Side-chain swaps in a nanobody modelled against ribosomal protein bL21

The target is the bacterial large ribosomal subunit protein bL21.

Target sequence: MYAVIQDRGKQYVVKPGDRLRVDLLPAEAGSEVVFDRVLLTGGDAGIAVGRPVVDGVSVRAKVVAERKEAKIIVFKKKRRKRMRRKQGHRQRMTEVEVVSIG

Starting nanobody, numbered sequentially along the chain: EVQLVESGGGTVQPGGSLRLSCEVSGTGLHFLLEGWDRQAPGKQRELVATIILGIYLDYADSVKGRFAISRDKDKNTVYLEMNNLKPEDTAVYYCDVVYKYIDTEDGEHSWGQGTQVTVSS

Folding the sequences together gives this model.
């Protein structure tokens, strides 16, 4: 059984046991989070379609860790002035492990 | 509105191959799932292969390793490559899509008219 969820404007395919990275959540490792905007579910029992969400279905997950996106270094040639921003900035993400759909 | 046009069915010997095509037309749509079902006479319709969010592939256990689903984004066409066909694969195969209208976010599930695949000696 799998589900497509929508979380803060992004969509993810999830199955129990999957790990996924979502936008940062205010949650500690080991705590449970619930994704309640389920757009569809599928599997051996068939497909259920959300209008806009599938009623009575949610995805439970356990927070694993906070992660940072991989830093992409883009070389940009500037000849007149180097604008230096001290920004080792990487988007912060939350990794979760899917526990159940249902 | 979505229109689905299936093709590629036919009769083949056991061990043979076929490629099914489904041309999908429509504007203002966000596709969540594209794939293929099948229904044999006297049996329930079953999912065979799907592409979810354009990148996640899911197959029925009975076809794993023999069937491959793919999508051509330029032609809005979904393919099912069927190899090493067996008599139990005989069925009507339906193109299967789940999509949302970009404006309303309502979801809809649509199927084509089906294409017959027959595997017999």
């Amino acid at each position: 059984m799998y589900a497509v969820i929508q979380d803060r404007g992004k969509q993810y395919v999830v199955k129990p046991g999957d790990r996924l990275r979502v936008d940062l959540l205010p949650a500690e490792a080991g705590s449970e989070v619930v994704f309640d905007r389920v757009l569809l579910t599928g599997g051996d029992a068939g497909i259920a379609v959300g209008r806009p969400v599938v009623d009575g279905v949610s995805v439970r997950a356990k927070v694993v860790a906070e992660r940072k996106e991989a830093k992409i270094i883009v070389f940009k040639k500037k000849r007149r002035k180097r604008m230096r921003r001290k920004q080792g900035h990487r988007q912060r993400m939350t990794e979760v492990e899917v526990v159940s759909i249902g | 509105e979505v229109q689905l046009v299936e093709s590629g069915g036919g009769t083949v010997q056991p061990g043979g191959s076929l490629r099914l095509s489904c041309e999908v037309s429509g504007t203002g749509l966000h596709f969540l799932l594209e794939g293929w079902d099948r229904q044999a006479p006297g049996k329930q319709r079953e999912l065979v292969a799907t592409i979810i969010l354009g990148i996640y592939l899911d197959y029925a256990d009975s076809v794993k390793g023999r069937f491959a689903i793919s999508r051509d984004k330029d032609k809005n066409t979904v393919y099912l490559e069927m190899n090493n066909l067996k008599p139990e694969d005989t069925a009507v195969y339906y193109c299967d899509v789940v999509y949302k209208y970009i404006d309303t976010e309502d979801g809809e599930h649509s199927w084509g008219q089906g294409t017959q695949v027959t595997v017999s000696s």

All structures and effects described here are computed, not measured by experiment.

In silico, swapping leucine 53 to valine and glutamate 108 to glutamine should sharply lower affinity for the target. In the starting design, Leu53 of CDR2 rests on target Val4, Gln11, Tyr12 and Val13, while Glu108 of CDR3 only grazes the target. The variant cannot be placed reliably. Shortening the well-seated leucine is the likelier cause, although neither swap is tested alone.

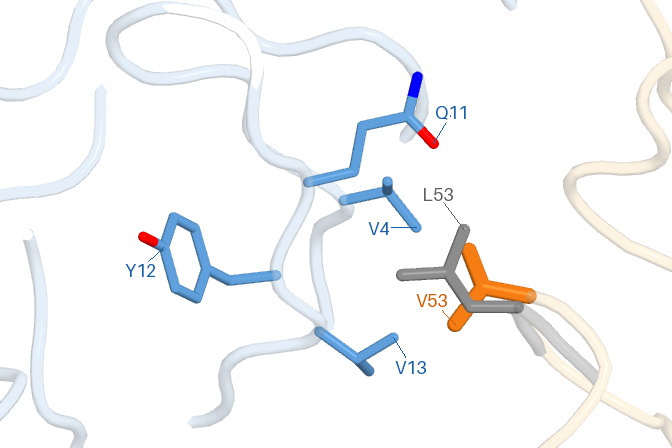
Leucine 53 to valine, with the old side chain gray, the new one orange, and target Val4, Gln11, Tyr12 and Val13 blue. The close-ups each come from a single predicted structure, whose polar contacts are dashed; the text counts only contacts that most of the models share.

For the variant with valine 98 to isoleucine and glycine 107 to alanine, both in CDR3, the predicted strength of binding shrinks. Val98 lies against target Leu40, Ile47 and Val49, and the Gly107 backbone hydrogen-bonds to target Gly50 and Arg51. No dependable model of the new complex emerges, so contacts cannot explain the loss.

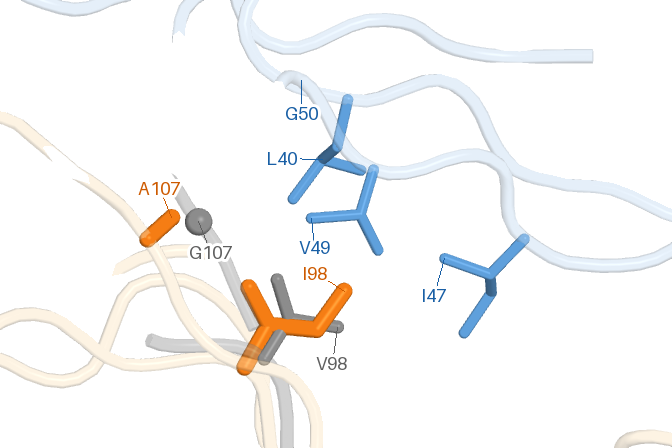
Valine 98 to isoleucine and glycine 107 to alanine, laid onto the earlier pose, with target Leu40, Ile47, Val49 and Gly50.

There is reason to expect that isoleucine 52 to valine makes binding stronger. This CDR2 position touches target Tyr2 and Val13 before and after, so the contacts offer no explanation, though the shorter side chain may fit more comfortably. The variant becomes the working design.

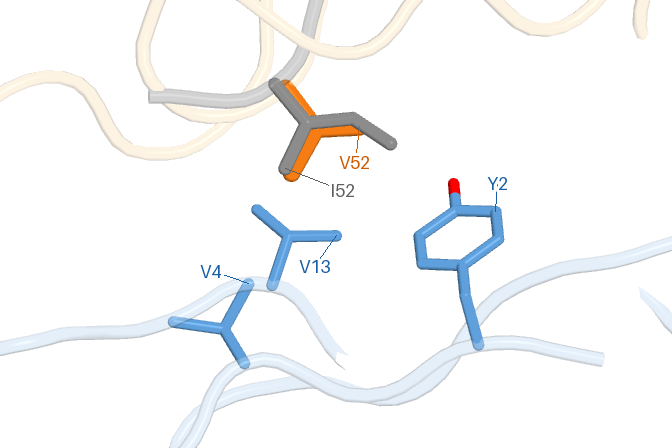
Isoleucine 52 to valine, with target Tyr2, Val4 and Val13.

Predicted consequence of leucine 33 to isoleucine with valine 52 to isoleucine: weakened binding. In CDR1, Ile33 keeps target Leu40 and Ile47 and adds Tyr2, but binder Tyr56 and Asp58 lose Tyr2, and Tyr56 also leaves target Lys15. Undoing the favorable swap at 52 may be explanation enough. Neither change is kept.

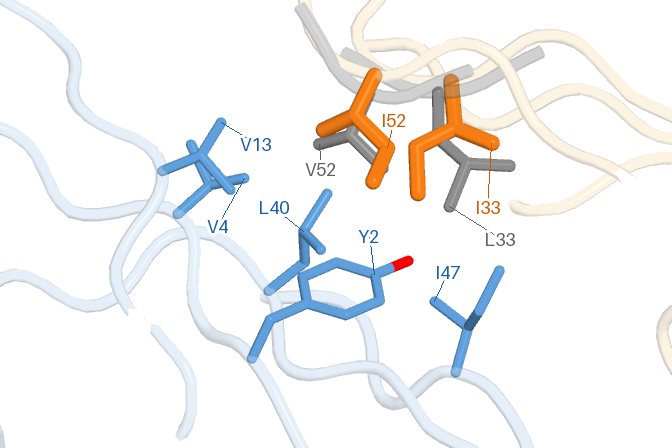
Leucine 33 to isoleucine and valine 52 to isoleucine, with target Tyr2, Val4, Val13, Leu40 and Ile47.

Note: leucine 32 to tyrosine with glycine 107 to leucine is expected to strengthen the complex. In CDR1, Leu32 touches only target Leu39 in the working design, whereas Tyr32 also reaches Gln11 and Leu40. Leu107 retains the backbone bond to target Gly50 and adds a side chain against Leu39 and Leu40. Fuller cover of these two leucines plausibly outweighs a lost salt bridge between binder Glu105 and target Arg37. Both swaps are carried forward, with their shares unresolved.

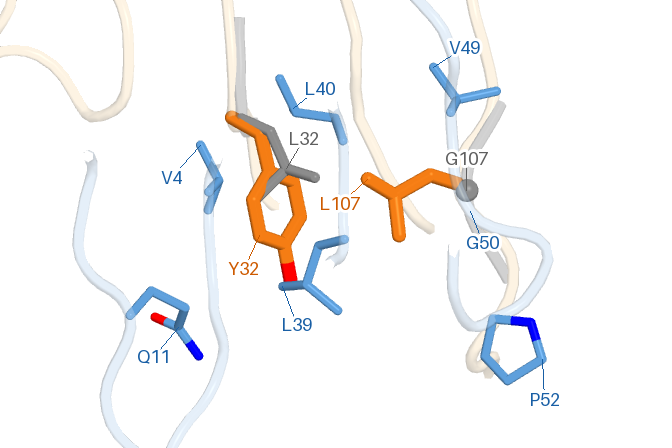
Leucine 32 to tyrosine and glycine 107 to leucine, with target residues including Gln11, Leu39, Leu40 and Gly50.

In silico, tyrosine 32 to tryptophan should greatly lower affinity. The larger ring keeps target Gln11 and Leu39 and exchanges Leu40 for Val4, while binder Leu53 loses target Gln11 and Tyr12. The extra bulk may disturb the neighboring CDR2 contacts. Tyr32 stays.

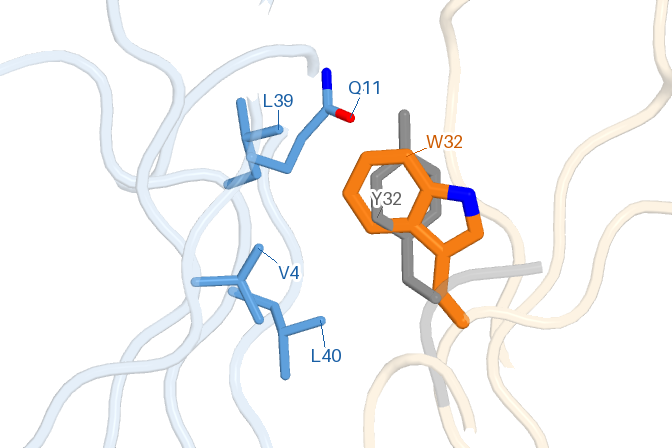
Tyrosine 32 to tryptophan, with target Val4, Gln11, Leu39 and Leu40.

For the variant with histidine 30 to serine and valine 98 to arginine, modelled binding strength falls steeply. Position 30 of CDR1 just brushes target Gln11 either way. Arg98 keeps target Val49 and hydrogen-bonds to the Gly50 backbone, but gives up Leu40, and the binder shifts on the target. A long, charged side chain probably suits this hydrophobic patch poorly. The pair is dropped.

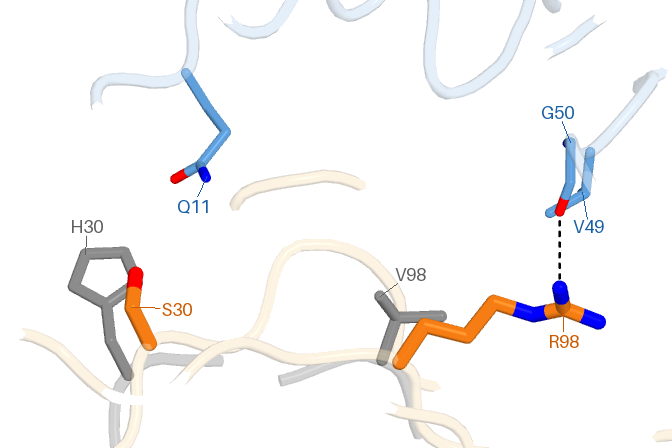
Histidine 30 to serine and valine 98 to arginine, with the old binder laid onto the new pose beside target Gln11, Val49 and Gly50.

There is reason to expect that valine 52 to arginine with isoleucine 55 to threonine makes binding much weaker. Both original CDR2 residues lean on target Val13, and Val52 also on Tyr2. The variant finds no trustworthy placement. Arginine may bring too much size and charge to a site that valine fills.

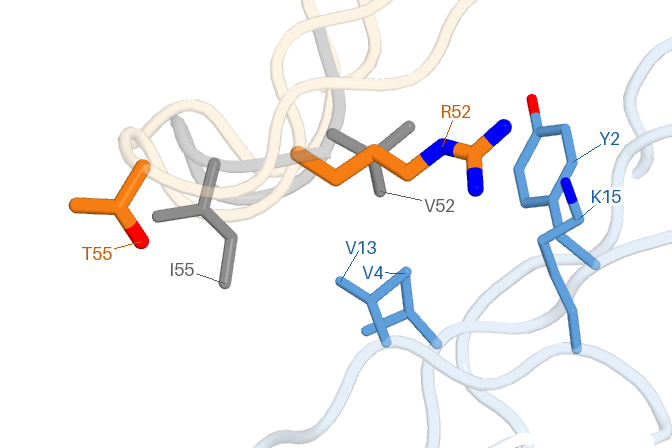
Valine 52 to arginine and isoleucine 55 to threonine, with target Tyr2, Val4, Val13 and Lys15.

Predicted consequence of valine 52 to histidine: greatly weakened binding. His52 still meets target Tyr2 and Val13, and binder Asp58 gains a salt bridge to target Lys15, but the adjacent Leu53 loses target Val4 and Tyr12. The polar ring seems to be accommodated at its neighbor's expense. Val52 remains.

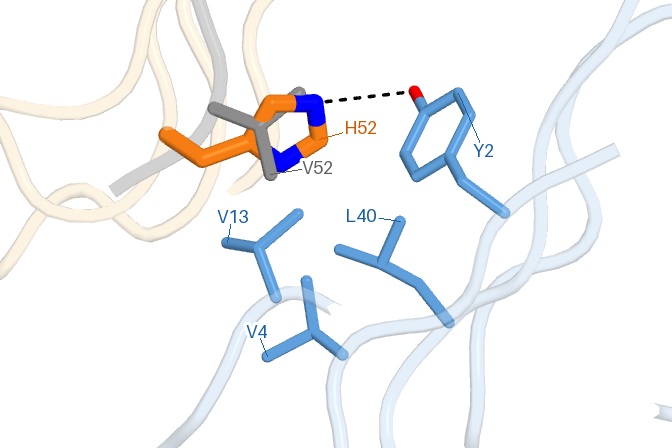
Valine 52 to histidine, with target Tyr2, Val4, Val13 and Leu40.

Note: glutamate 34 to methionine with histidine 109 to arginine is expected to strengthen the complex. Position 34 of CDR1 has no lasting target contact in either form, and Arg109 of CDR3 lies on target Ile47 as histidine did. Binder Ile55 slips off target Val13, and a salt bridge from binder Glu108 to target Arg51 disappears. The contacts do not account for the gain. Both swaps enter the working design.

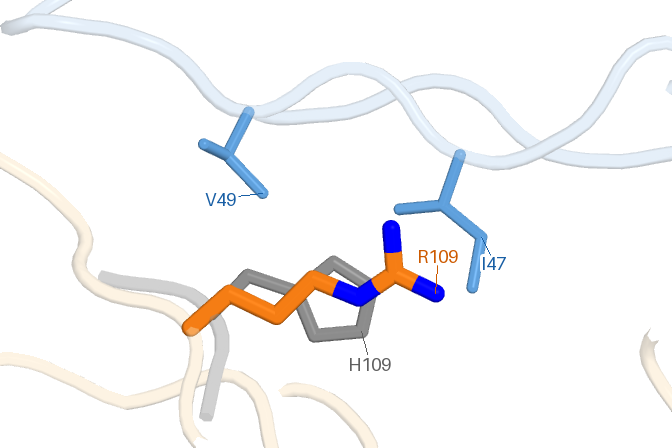
Histidine 109 to arginine, with target Ile47 and Val49.

In silico, isoleucine 55 to threonine should leave affinity about the same. Neither residue holds a consistent contact in the current complex, and the working design keeps Ile55. This tolerance suggests that Arg52 caused the earlier paired loss, although Ile55 still touched the target then.

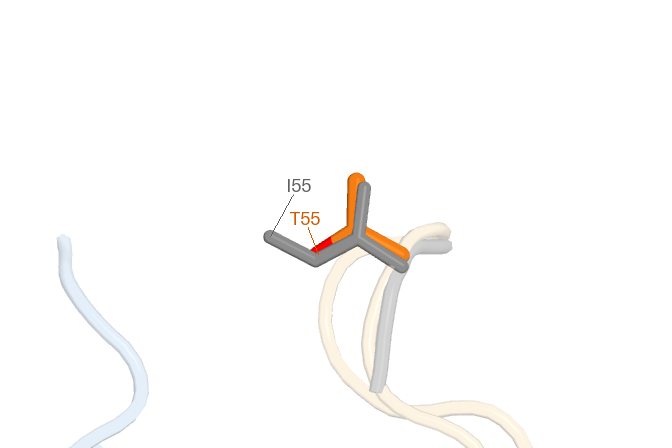
Isoleucine 55 to threonine, with no target residue near enough to draw.

For the variant with histidine 30 to asparagine and tyrosine 56 to glycine, predicted binding strength shrinks greatly. His30 only skims target Gln11, but Tyr56 of CDR2 spans target Tyr2, Val13 and Lys15, and neither replacement keeps a stable contact. The binder moves, with Val52 leaving target Val13 and Leu53 leaving Val4. Removal of the aromatic ring is the more plausible cause. Both swaps are discarded.

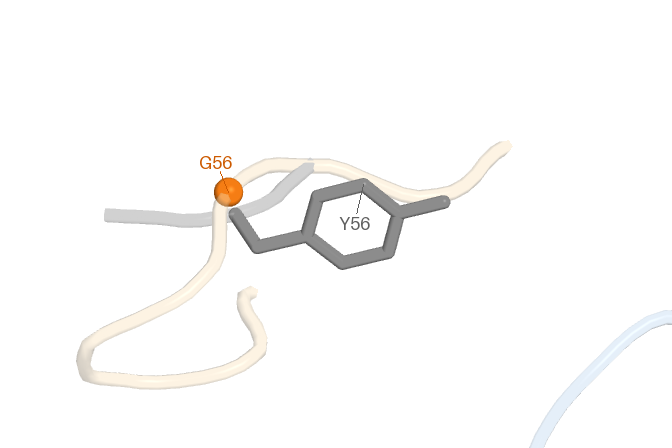
Tyrosine 56 to glycine, with the old binder laid onto the new pose and no target residue near enough to draw.

There is reason to expect that phenylalanine 31 to isoleucine makes binding stronger. Neither side chain at this CDR1 position engages the target steadily, but binder Val98 gains contact with target Leu40. The effect is presumably indirect, perhaps through how the loops settle. Ile31 joins the working design.

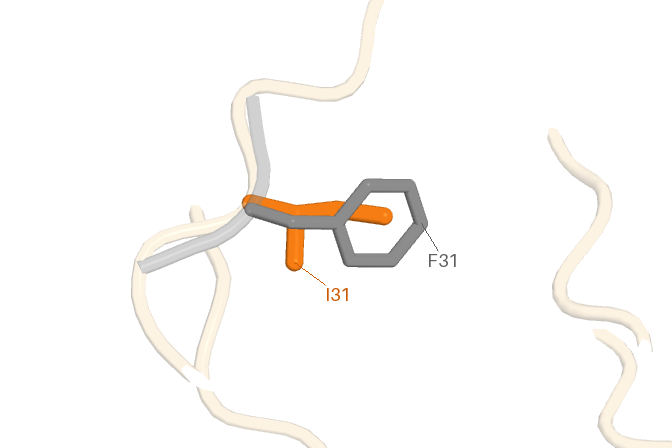
Phenylalanine 31 to isoleucine, with no target residue near enough to draw.

Predicted consequence of threonine 50 to asparagine with leucine 53 to asparagine: weakened binding. Position 50 of CDR2 stays at the fringe of target Tyr2 and Ile47. Asn53 retains only target Val13, abandoning Val4, Gln11 and Tyr12, which suggests that a polar amide cannot replace leucine's hydrophobic surface. The working design is unchanged.

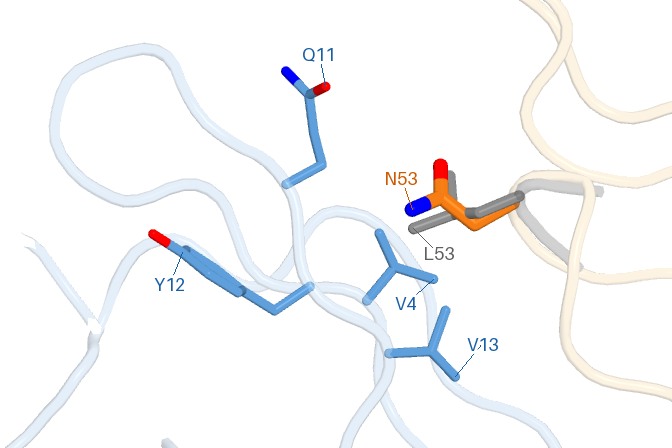
Leucine 53 to asparagine, with target Val4, Gln11, Tyr12 and Val13.

Note: leucine 53 to tyrosine with aspartate 106 to tryptophan is expected to weaken the complex severely. Tyr53 keeps target Val4 and Val13 and hydrogen-bonds to Gln11, but loses Tyr12. In CDR3, Trp106 lies against target Arg51 as aspartate did, yet binder Leu107 loses its backbone bonds to target Gly50 and Arg51. Either bulky ring could be responsible, and neither is kept.

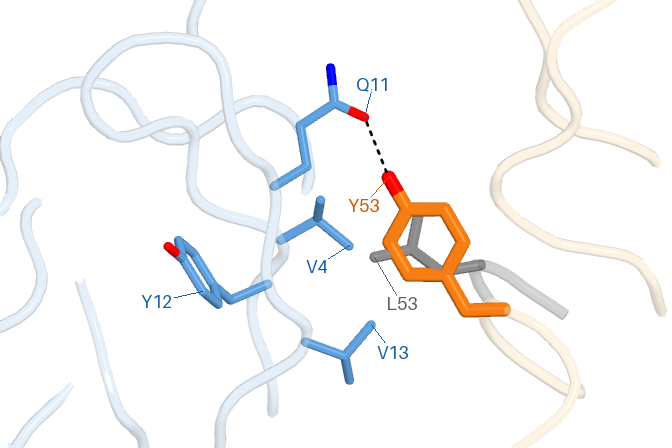
Leucine 53 to tyrosine, with target Val4, Gln11, Tyr12 and Val13.

In silico, arginine 109 to asparagine should lower affinity. Arginine rests on target Ile47, whereas asparagine only grazes Ile47 and Val49. The shorter side chain probably offers too little nonpolar surface, so Arg109 is retained.

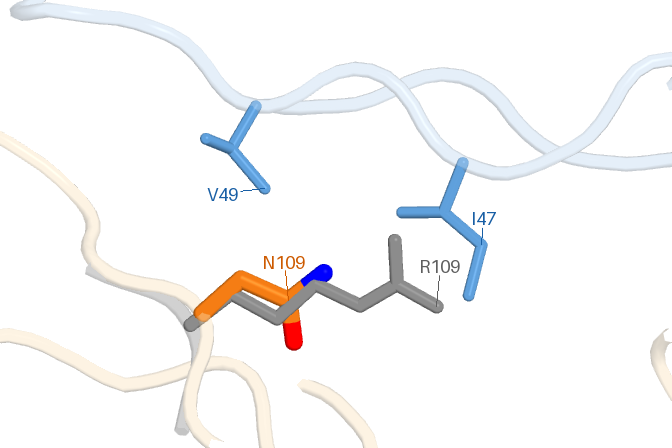
Arginine 109 to asparagine, with target Ile47 and Val49.

For the variant with tyrosine 32 to leucine and arginine 109 to glycine, computed binding strength drops sharply. Leu32 keeps target Leu39 and adds Leu40, but Gly109 no longer holds target Ile47, and binder Val98 loses Leu40. The salt bridge from binder Glu105 to target Arg37 returns without rescuing the variant. Uncovering Ile47 likely contributes, though the lost tyrosine may matter too. The pair is not adopted.

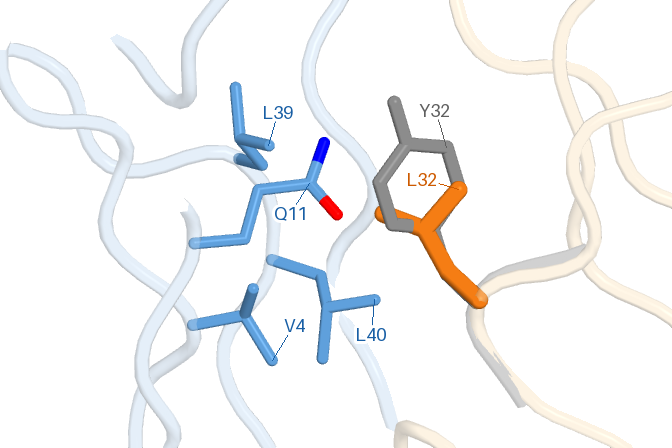
Tyrosine 32 to leucine, with target Val4, Gln11, Leu39 and Leu40.

The best design overall carries Ile31, Tyr32, Met34, Val52, Leu107 and Arg109. It is confidently modelled and predicted to bind far more strongly than the starting nanobody.

Final sequence: EVQLVESGGGTVQPGGSLRLSCEVSGTGLHIYLMGWDRQAPGKQRELVATIVLGIYLDYADSVKGRFAISRDKDKNTVYLEMNNLKPEDTAVYYCDVVYKYIDTEDLERSWGQGTQVTVSS

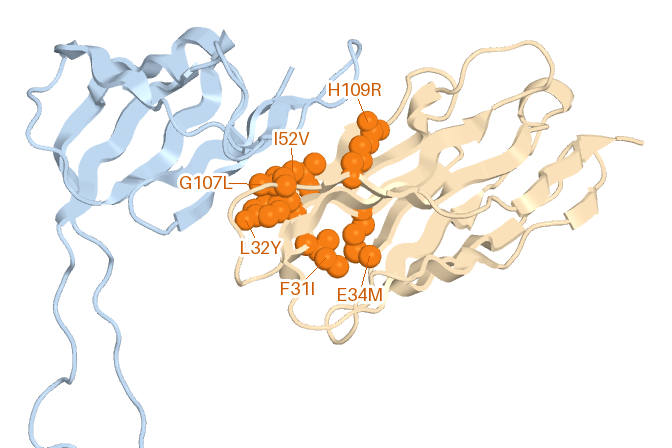
The final complex, with the target pale blue, the binder pale orange and the changed side chains as orange spheres.

The predictions favor closely fitted, mostly hydrophobic cover of two target surfaces. On the strands bearing target Tyr2, Val4 and Gln11 to Val13, they favor a small valine at binder position 52, leucine at 53 and an aromatic tyrosine at 56, with Asp58 also meeting target Tyr2. On the second surface, binder Tyr32 and Leu107 cover target Leu39, and Val98 covers Leu40 and Val49. Binder Leu33, framework Leu47 and the long side chain of Arg109 gather on target Ile47, while the Leu107 backbone bonds to target Gly50 and Arg51. Position 55 tolerates threonine, and isoleucine is preferred to phenylalanine at 31 despite making no steady contact.

The predictions disfavor larger or polar residues at 52, tryptophan at 32 and short side chains at 109. On the less certain evidence of paired swaps, they also disfavor replacing Leu53, removing the Tyr56 ring or putting arginine at 98. A new salt bridge or hydrogen bond does not compensate in these models when the surrounding packing is lost.